# An antibody Fv against a Caulobacter DUF2188 domain-containing protein

Target sequence: MPCFVFVAPSGDGWIVRGDFDDGPLEFATGVRAEQAARDLCHRLSDAGEPVVLEIRLRNGERAGRFLFPAYLAEPTMPVALRA

Starting Fv: VH: EVQLVESGGGLIQPGGSLRLSCVVSGFAVDLRGISWIRQAPGKGLEWVSVIRIQGDTYYADSVKGRFTISRDSSQNTLYLQMNSLRAEDTAVYYCARLHRKPGAWGQGTLVTVSS VL: DIQMTQSPSPLSASVGDRVTITCQASQDISDNLNWYQQKPGKAPKLLIHDASTLQAGVPSRFSGSGSGTDFTFTISSLQPEDIATYYCQQSYSRTYTFGGGTKVEIK

A model of the two together, with the target as the first chain:
């Protein structure tokens, strides 16, 4: 199951919320919220979690959805096991 | 399989200090928000503190200025530093990932603050 | 911090009864309310999140409703294994406040 991350307007600002915390991350601008969300999605993806990022416009409509695949490399086996 | 295991509880006198540890397995400690929750004997649950994914921290009013939450990614461990302890801090302390998917709680560690 | 007020506490009921627990938030929290069950000597277990969504594996006799400030948790037909203390918990703010709890006992 992918981790969901959302960028959405909230009051006069913006939030990033999703499956990583119980509450939202708050930002003054949409640009900062999106930058933080993309950075977070990369961290999760690099740690082996597939992520779906959804970005919404000020009017609440969906601007886009982006897939961050899991980049977990296979575990390195000890040399004795590989032979 | 996600596990959280608390330790470091014990008997301490009022005004003393104690550090609780929560060893996390099954996920990286810095990739989820993790909370401390306490329950005094025979009483309800009280949320104490959280460290969120970006490292920002929040505290209940009853512990602000006395308690500090932190984490160490290299040890995959969450901490609660408790200073200036009071009798009303006596409780079982849980570390918990309160996130709905999947949530997880430790078994708790007892802190007793008594003369 | 957002205060969460639960009622009743305690509650006694018979097997098969409909049990209703209410939770009131000190401010509008939309649907950011969770319900936990705690049995003696155990860590709490999440039953319902976002006011009305059942966790996987939770029996259908459990339900939740409400939004804003007033929330309701219902057990449609109380079973012996439902003896526990139930807590509401808000996840709207950064300080995840719990209600005072409702201990449910069999008559």
């Amino acid at each position: 199951m992918p981790c969901f991350v959302f960028v959405a307007p909230s009051g006069d600002g913006w939030i990033v919320r999703g499956d990583f915390d119980d509450g939202p991350l708050e930002f003054a601008t949409g640009v900062r919220a999106e930058q933080a969300a993309r950075d977070l999605c990369h961290r999760l993806s690099d740690a082996g979690e597939p992520v779906v990022l959804e970005i919404r416009l000020r009017n609440g409509e969906r601007a886009g959805r982006f897939l961050f695949p899991a980049y977990l490399a296979e575990p390195t086996m000890p040399v004795a096991l590989r032979a | 399989e996600v596990q959280l295991v608390e330790s470091g509880g014990g008997l301490i006198q009022p005004g003393g200090s104690l550090r609780l540890s929560c060893v996390v397995s099954g996920f990286a400690v810095d990739l989820r928000g993790i909370s401390w929750i306490r329950q005094a004997p025979g009483k309800g649950l009280e949320w104490v503190s959280v460290i969120r994914i970006q490292g920002d921290t929040y505290y209940a009013d009853s512990v602000k200025g006395r308690f500090t939450i932190s984490r160490d990614s290299s040890q995959n461990t969450l901490y609660l530093q408790m200073n200036s302890l009071r009798a009303e801090d006596t409780a079982v302390y849980y570390c918990a990932r309160l996130h709905r998917k999947p949530g997880a709680w430790g078994q708790g560690t007892l802190v007793t603050v008594s003369s | 911090d957002i205060q969460m007020t639960q009622s009743p506490s305690p509650l006694s009921a018979s097997v098969g009864d409909r049990v209703t627990i209410t939770c009131q938030a000190s401010q509008d929290i939309s649907d950011n309310l969770n319900w936990y069950q705690q049995k003696p000597g155990k860590a709490p277990k999440l039953l319902i999140h976002d006011a009305s969504t059942l966790q996987a594996g939770v029996p259908s006799r459990f339900s939740g409703s409400g939004s804003g400030t007033d929330f309701t948790f219902t057990i449609s037909s109380l079973q012996p294994e439902d003896i526990a203390t139930y807590y509401c918990q808000q996840s709207y703010s950064r300080t995840y406040t719990f209600g005072g709890g409702t201990k449910v006992e069999i008559k």

The Fv sat over the target's acidic Asp19–Pro24 loop and a helix bearing Leu40 and Arg43. Binder residues carry the prefix H: (heavy) or L: (light), target residues carry none, and numbering is sequential along each chain. All structures and effects on binding were computed, and none was tested experimentally. Each trial was compared with the parent, the best design up to that point.

## Around the acidic loop

The first trial, H:Arg32Gln, replaced an arginine that lay against Phe20 and formed a salt bridge with Glu49. It was predicted to destabilize the complex. Glutamine only grazed the loop, and the H:Arg100–Asp19 salt bridge also disappeared, suggesting that arginine's reach and charge mattered.

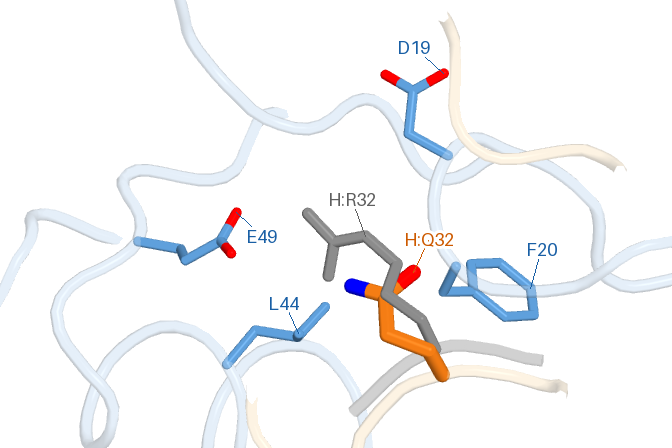
H:Arg32Gln near Phe20 and Glu49, with the old side chain gray, the new one orange and target residues blue. These views use one predicted model apiece and draw its polar contacts as dashes; the text counts only contacts that most of the models share.

H:Leu98Glu, at a residue resting on Asp22, came with L:Tyr92Ser, at one brushing Pro24. Destabilization was predicted for the pair. No reliable pose emerged; glutamate may have been repelled by Asp22, but its effect was not isolated.

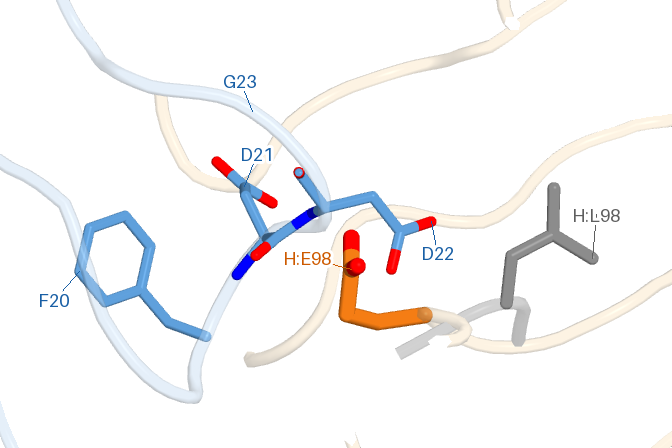
H:Leu98Glu beside Asp21 and Asp22, overlaid on the parent's pose.

## The patch at Phe20 and Leu40

H:Ile53Val shortened a side chain packed against Phe20 and Leu40. Predicted stability was essentially unchanged, and the parent was retained. Valine kept both partners and also touched Asp21, so the extra carbon of isoleucine seemed dispensable.

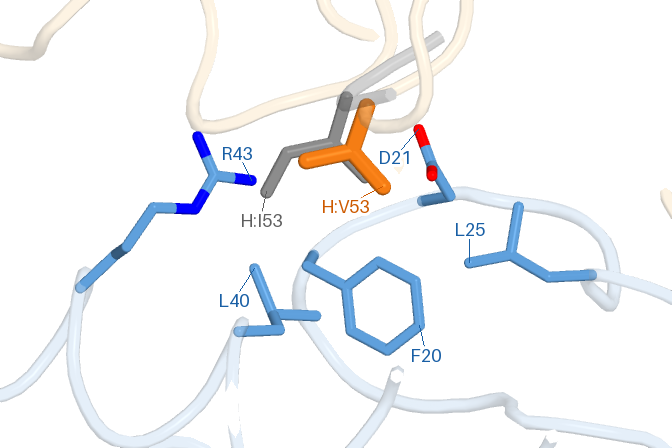
H:Ile53Val near Phe20, Asp21 and Leu40.

H:Ile53Leu offered the same patch an isomer of isoleucine. This replacement was predicted to destabilize the complex, and its pose was uncertain. Isoleucine and valine both branch at the beta carbon, a shape the site may prefer.

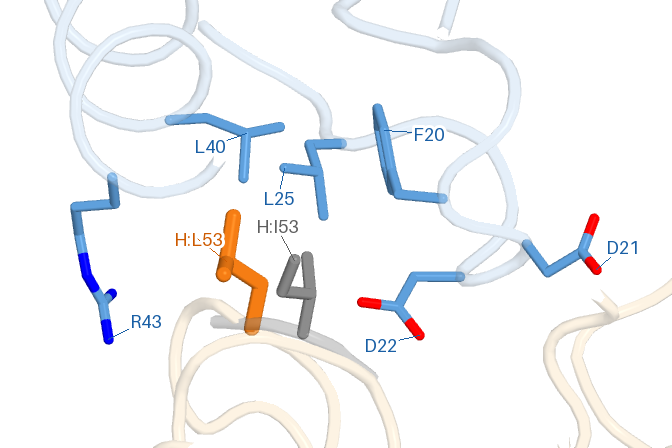
H:Ile53Leu near Phe20 and Leu40.

H:Ile53Trp was then combined with H:His99Asn, replacing a histidine that lay along Asp19, Phe20 and Asp21 and hydrogen-bonded to the Asp19 backbone. The prediction was a strongly destabilized complex, without a dependable pose. Tryptophan may have been too bulky, though losing histidine could also have contributed.

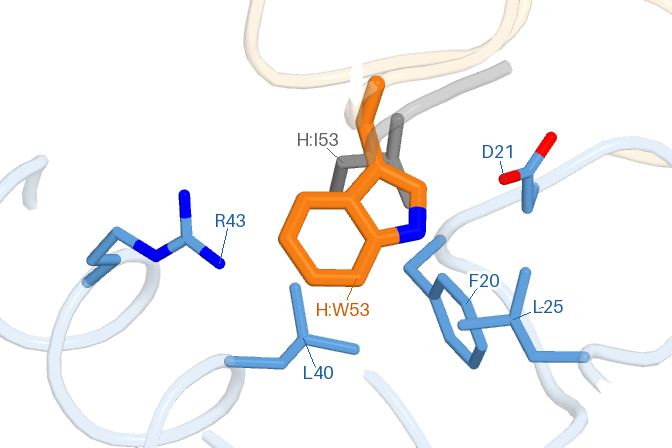
H:Ile53Trp near Phe20, Leu25 and Leu40.

## The strand and helix flanking the loop

L:Asn32Tyr changed a residue with no consistent target contact. It was predicted to stabilize the complex, and this design became the parent. Tyrosine packed against Arg17, plausibly because an aromatic ring suits arginine's flat, charged end. Backbone hydrogen bonds appeared from L:Ser91 to Arg17 and from H:Ile53 to Arg43, although the H:Arg100–Asp19 bridge was lost.

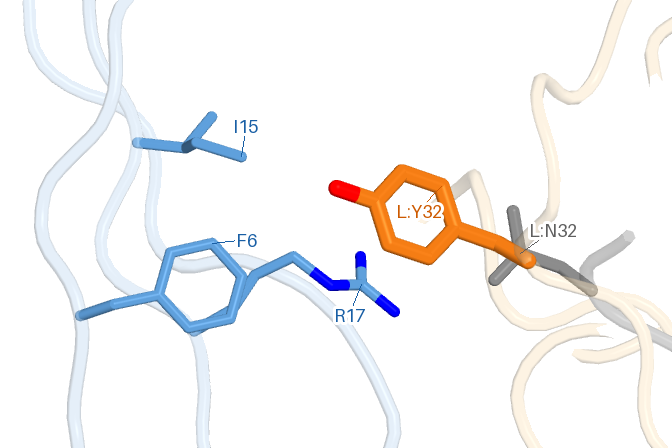
L:Asn32Tyr near Phe6, Ile15 and Arg17.

H:Leu31Val trimmed a leucine nestled against Arg43 and Leu44. The modelled complex was destabilized. Although H:Arg100 regained its bridge, valine barely reached Phe20, Arg43 and Leu44, and was probably too short to pack well.

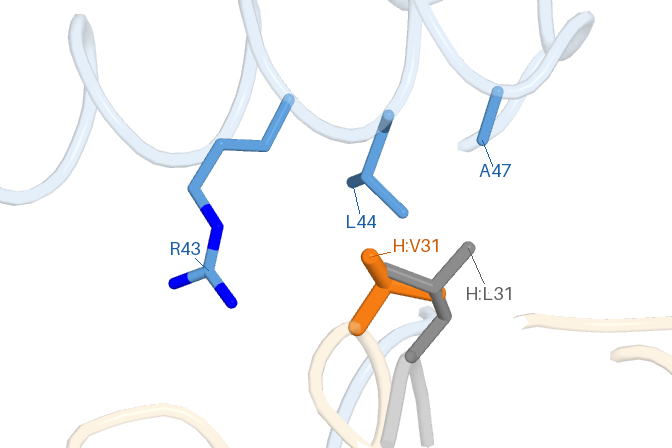
H:Leu31Val facing Arg43, Leu44 and Ala47.

The next trial paired H:His99Lys with L:Tyr32Gln. In this parent, the histidine touched and hydrogen-bonded to Asp22, while the tyrosine lay on Arg17. Together the replacements were predicted to destabilize the complex greatly. Lysine packed on Asp21, glutamine found no lasting partner, and backbone hydrogen bonds from H:Gly33 and H:Ile53 were lost. Removing either ring could have been responsible.

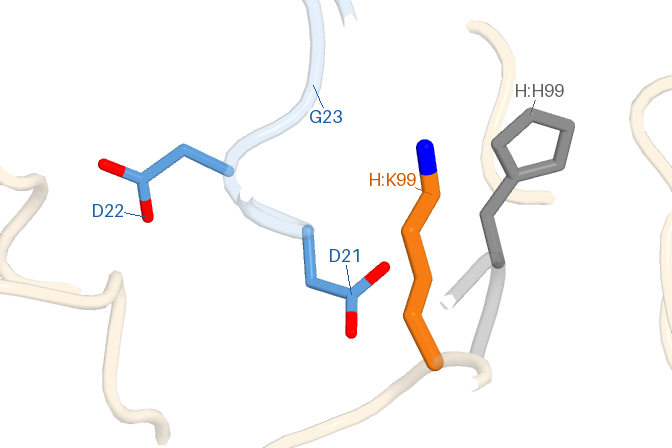
H:His99Lys beside Asp21, Asp22 and Gly23.

H:Leu31Phe enlarged the side chain lying on Arg43 and Leu44. A large destabilization was predicted. The ring contacted Leu44, Ala47 and Glu49 but left Arg43, suggesting that it could not sit where leucine had.

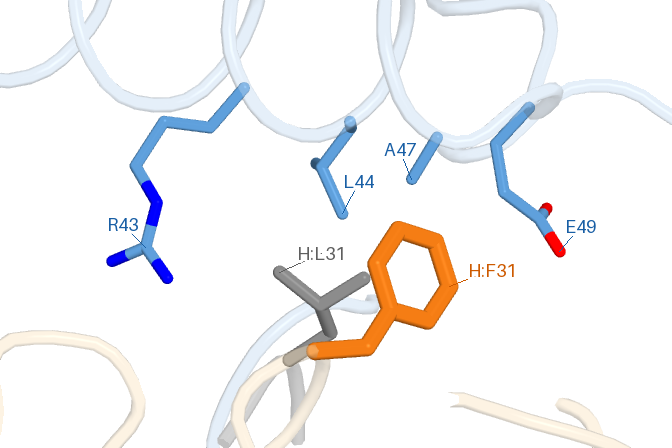
H:Leu31Phe near Arg43, Leu44, Ala47 and Glu49.

## The loop backbone and its neighboring strands

H:Gly33Lys replaced a glycine whose backbone hydrogen-bonded to Phe20 and Asp21, while L:Ser93Tyr replaced a serine skimming Gly23 and Pro24. The pair was predicted to destabilize the complex severely. Lysine formed salt bridges with Asp21 and Asp22, and tyrosine met Glu26, but the pose shifted and the glycine's hydrogen bonds vanished. Added bulk at either position may have prevented the original close approach.

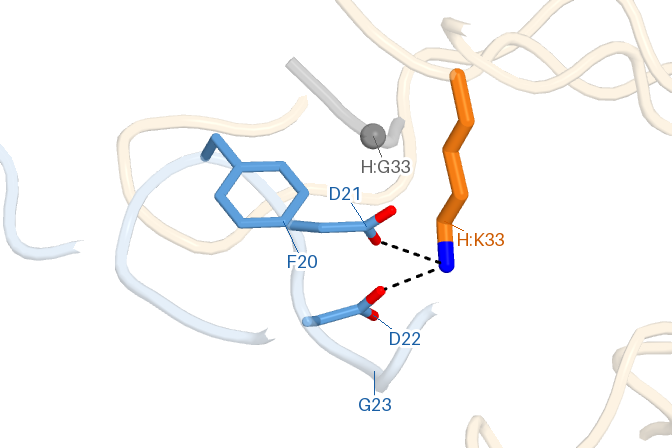
H:Gly33Lys beside Phe20, Asp21 and Asp22.

L:Tyr32Asp exchanged the ring on Arg17 for a negative charge. Predicted stability fell sharply. Aspartate did form a salt bridge with Arg17, but H:Arg52 and H:Ile53 lost contact with Asp21. An exposed charge pair, competing with water, was apparently a poor substitute for aromatic packing.

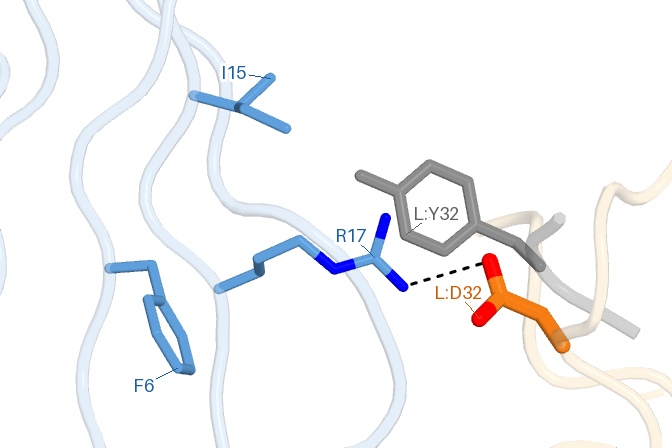
L:Tyr32Asp near Ile15 and Arg17.

H:Arg52His and L:Arg94Ser came together. The heavy-chain arginine had packed on Asp21 and Leu25 and hydrogen-bonded to the Pro24 backbone; the light-chain one had formed a salt bridge with Glu26. The combination was predicted to stabilize the complex, and both replacements were carried forward. Histidine kept the Asp21 and Leu25 packing, while serine just brushed Pro24. The contacts did not explain the gain, and neither replacement could be credited separately.

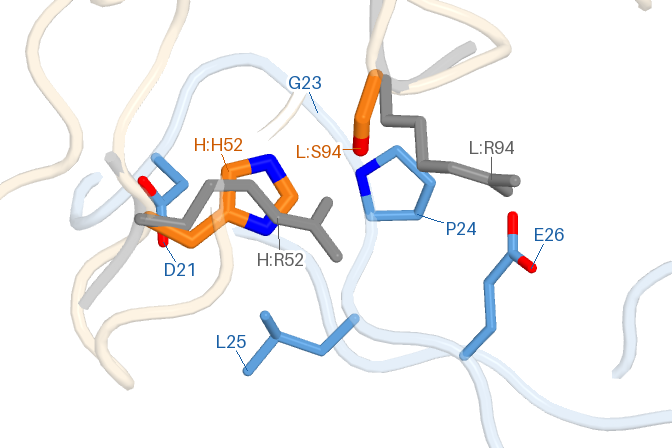
H:Arg52His and L:Arg94Ser near Asp21, Pro24, Leu25 and Glu26.

## The heavy chain along the helix and loop

H:Leu31Glu and H:Leu98Arg put charges in place of the leucine on Arg43 and Leu44 and the leucine on Asp22. The complex was predicted to be heavily destabilized, and no trustworthy pose was found. Each charge was opposite to that of a nearby target residue, but nonpolar packing may have mattered more at one or both positions.

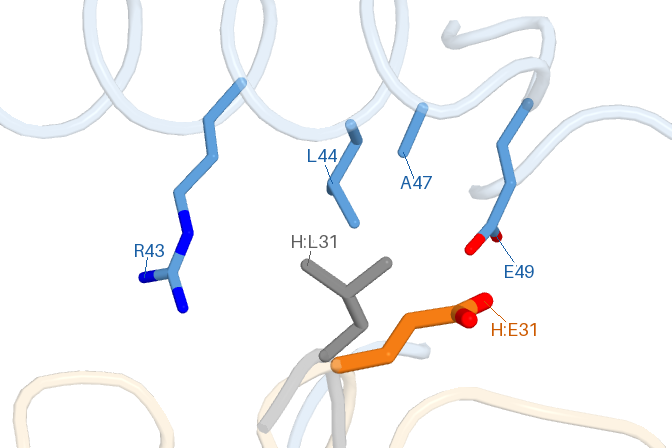
H:Leu31Glu near Arg43, Leu44 and Glu49, overlaid on the parent's pose.

H:Arg32Tyr revisited the arginine spanning Phe20 and Glu49. Marked destabilization was predicted. Tyrosine still packed on Phe20, but offered Glu49 a hydrogen bond in place of the salt bridge. As with glutamine, the missing positive charge was a likely cause.

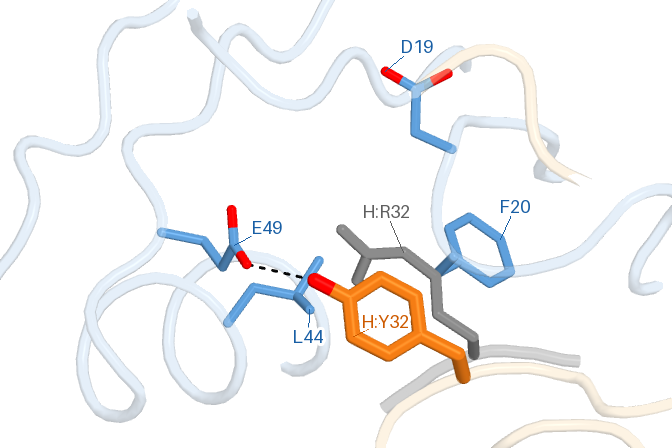
H:Arg32Tyr near Phe20 and Glu49.

H:Asp30Glu lengthened a residue that held Arg43 through a salt bridge and a backbone hydrogen bond, and L:Ser94Pro replaced the serine brushing Pro24. The pair was predicted to destabilize the complex. Glutamate kept only the backbone bond, and proline made no steady contact. A poorly placed carboxylate or a constrained light-chain loop could have accounted for this.

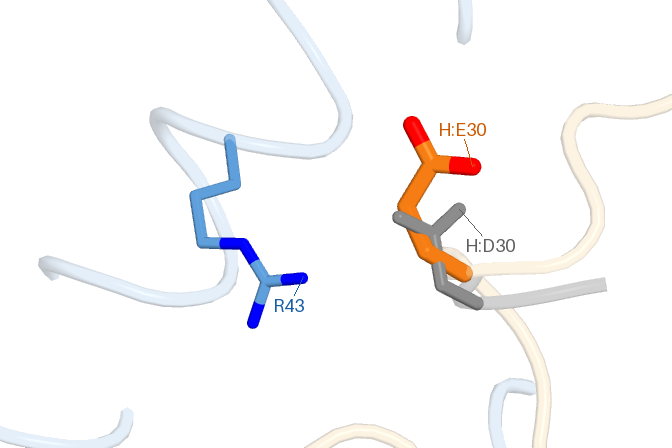
H:Asp30Glu beside Arg43.

H:Asp30Trp and H:Leu31Met jointly altered the aspartate bonded to Arg43 and the leucine against Arg43 and Leu44. This trial gave a predicted destabilization. Tryptophan lay on Arg43 and Ala47, while methionine, like phenylalanine earlier, reached Leu44, Ala47 and Glu49. The new packing apparently did not make up for the lost interactions with Arg43.

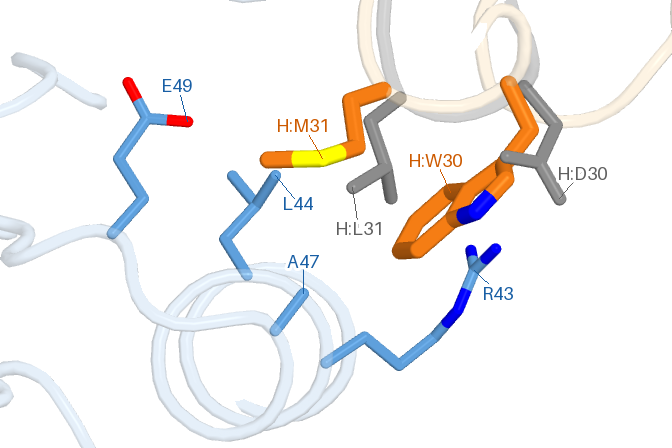
H:Asp30Trp and H:Leu31Met near Arg43, Leu44, Ala47 and Glu49.

H:Gln54Asn shortened an amide side chain resting on Leu25. It was predicted to stabilize the complex and was kept. Asparagine stayed on Leu25, while H:His52 gained a hydrogen bond to Asp21 and packing against Gly23. The shorter residue may have let the binder's loop settle more closely.

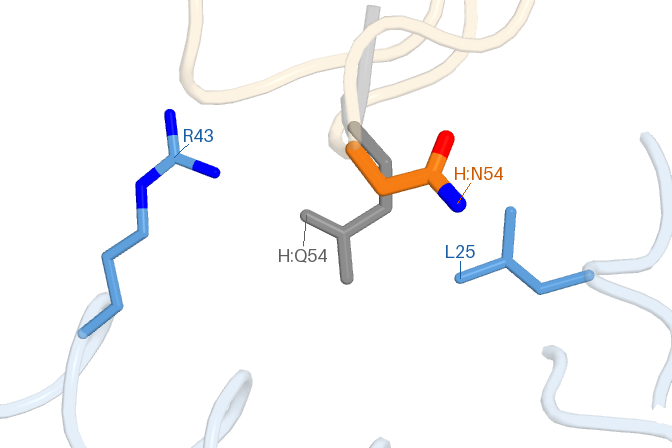
H:Gln54Asn near Leu25 and Arg43.

## The whole interface

The best design carried L:Asn32Tyr, H:Arg52His, L:Arg94Ser and H:Gln54Asn. Its modelled interface was well defined, and the complex was predicted to be far more stable than the starting one.

Final Fv: VH: EVQLVESGGGLIQPGGSLRLSCVVSGFAVDLRGISWIRQAPGKGLEWVSVIHINGDTYYADSVKGRFTISRDSSQNTLYLQMNSLRAEDTAVYYCARLHRKPGAWGQGTLVTVSS VL: DIQMTQSPSPLSASVGDRVTITCQASQDISDYLNWYQQKPGKAPKLLIHDASTLQAGVPSRFSGSGSGTDFTFTISSLQPEDIATYYCQQSYSSTYTFGGGTKVEIK

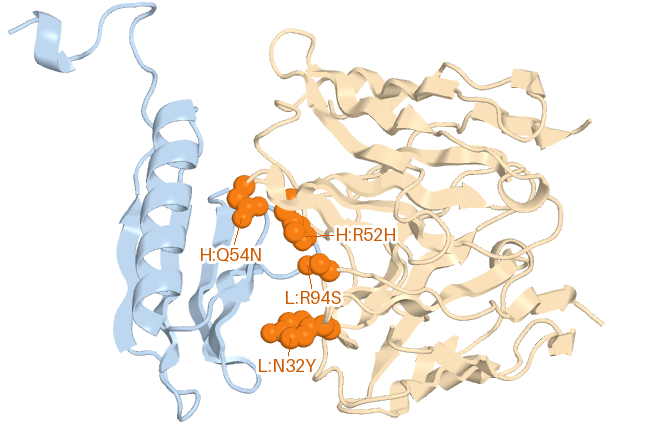
The whole final complex, with the target pale blue, the binder pale orange and side chains that differ from the start as orange spheres.

Along the helix and at Phe20, the predictions favored leucine at H:31 against Arg43 and Leu44, a positive arginine at H:32 reaching Glu49, and isoleucine or valine at H:53 against Phe20 and Leu40. On the flanking strands they favored tyrosine at L:32 on Arg17 and a short amide at H:54 on Leu25.

Evidence from paired replacements was less direct. It supported keeping H:Asp30 beside Arg43, and H:Gly33, H:Leu98 and H:His99 against the acidic loop, and adopting H:His52 together with L:Ser94. In the final model, H:Arg100 and H:Lys101 also formed salt bridges with Asp19, though neither was varied.

The predictions argued against resizing H:Leu31, neutralizing H:Arg32, crowding the acidic loop, or giving up close packing merely to place an opposite charge beside a target residue.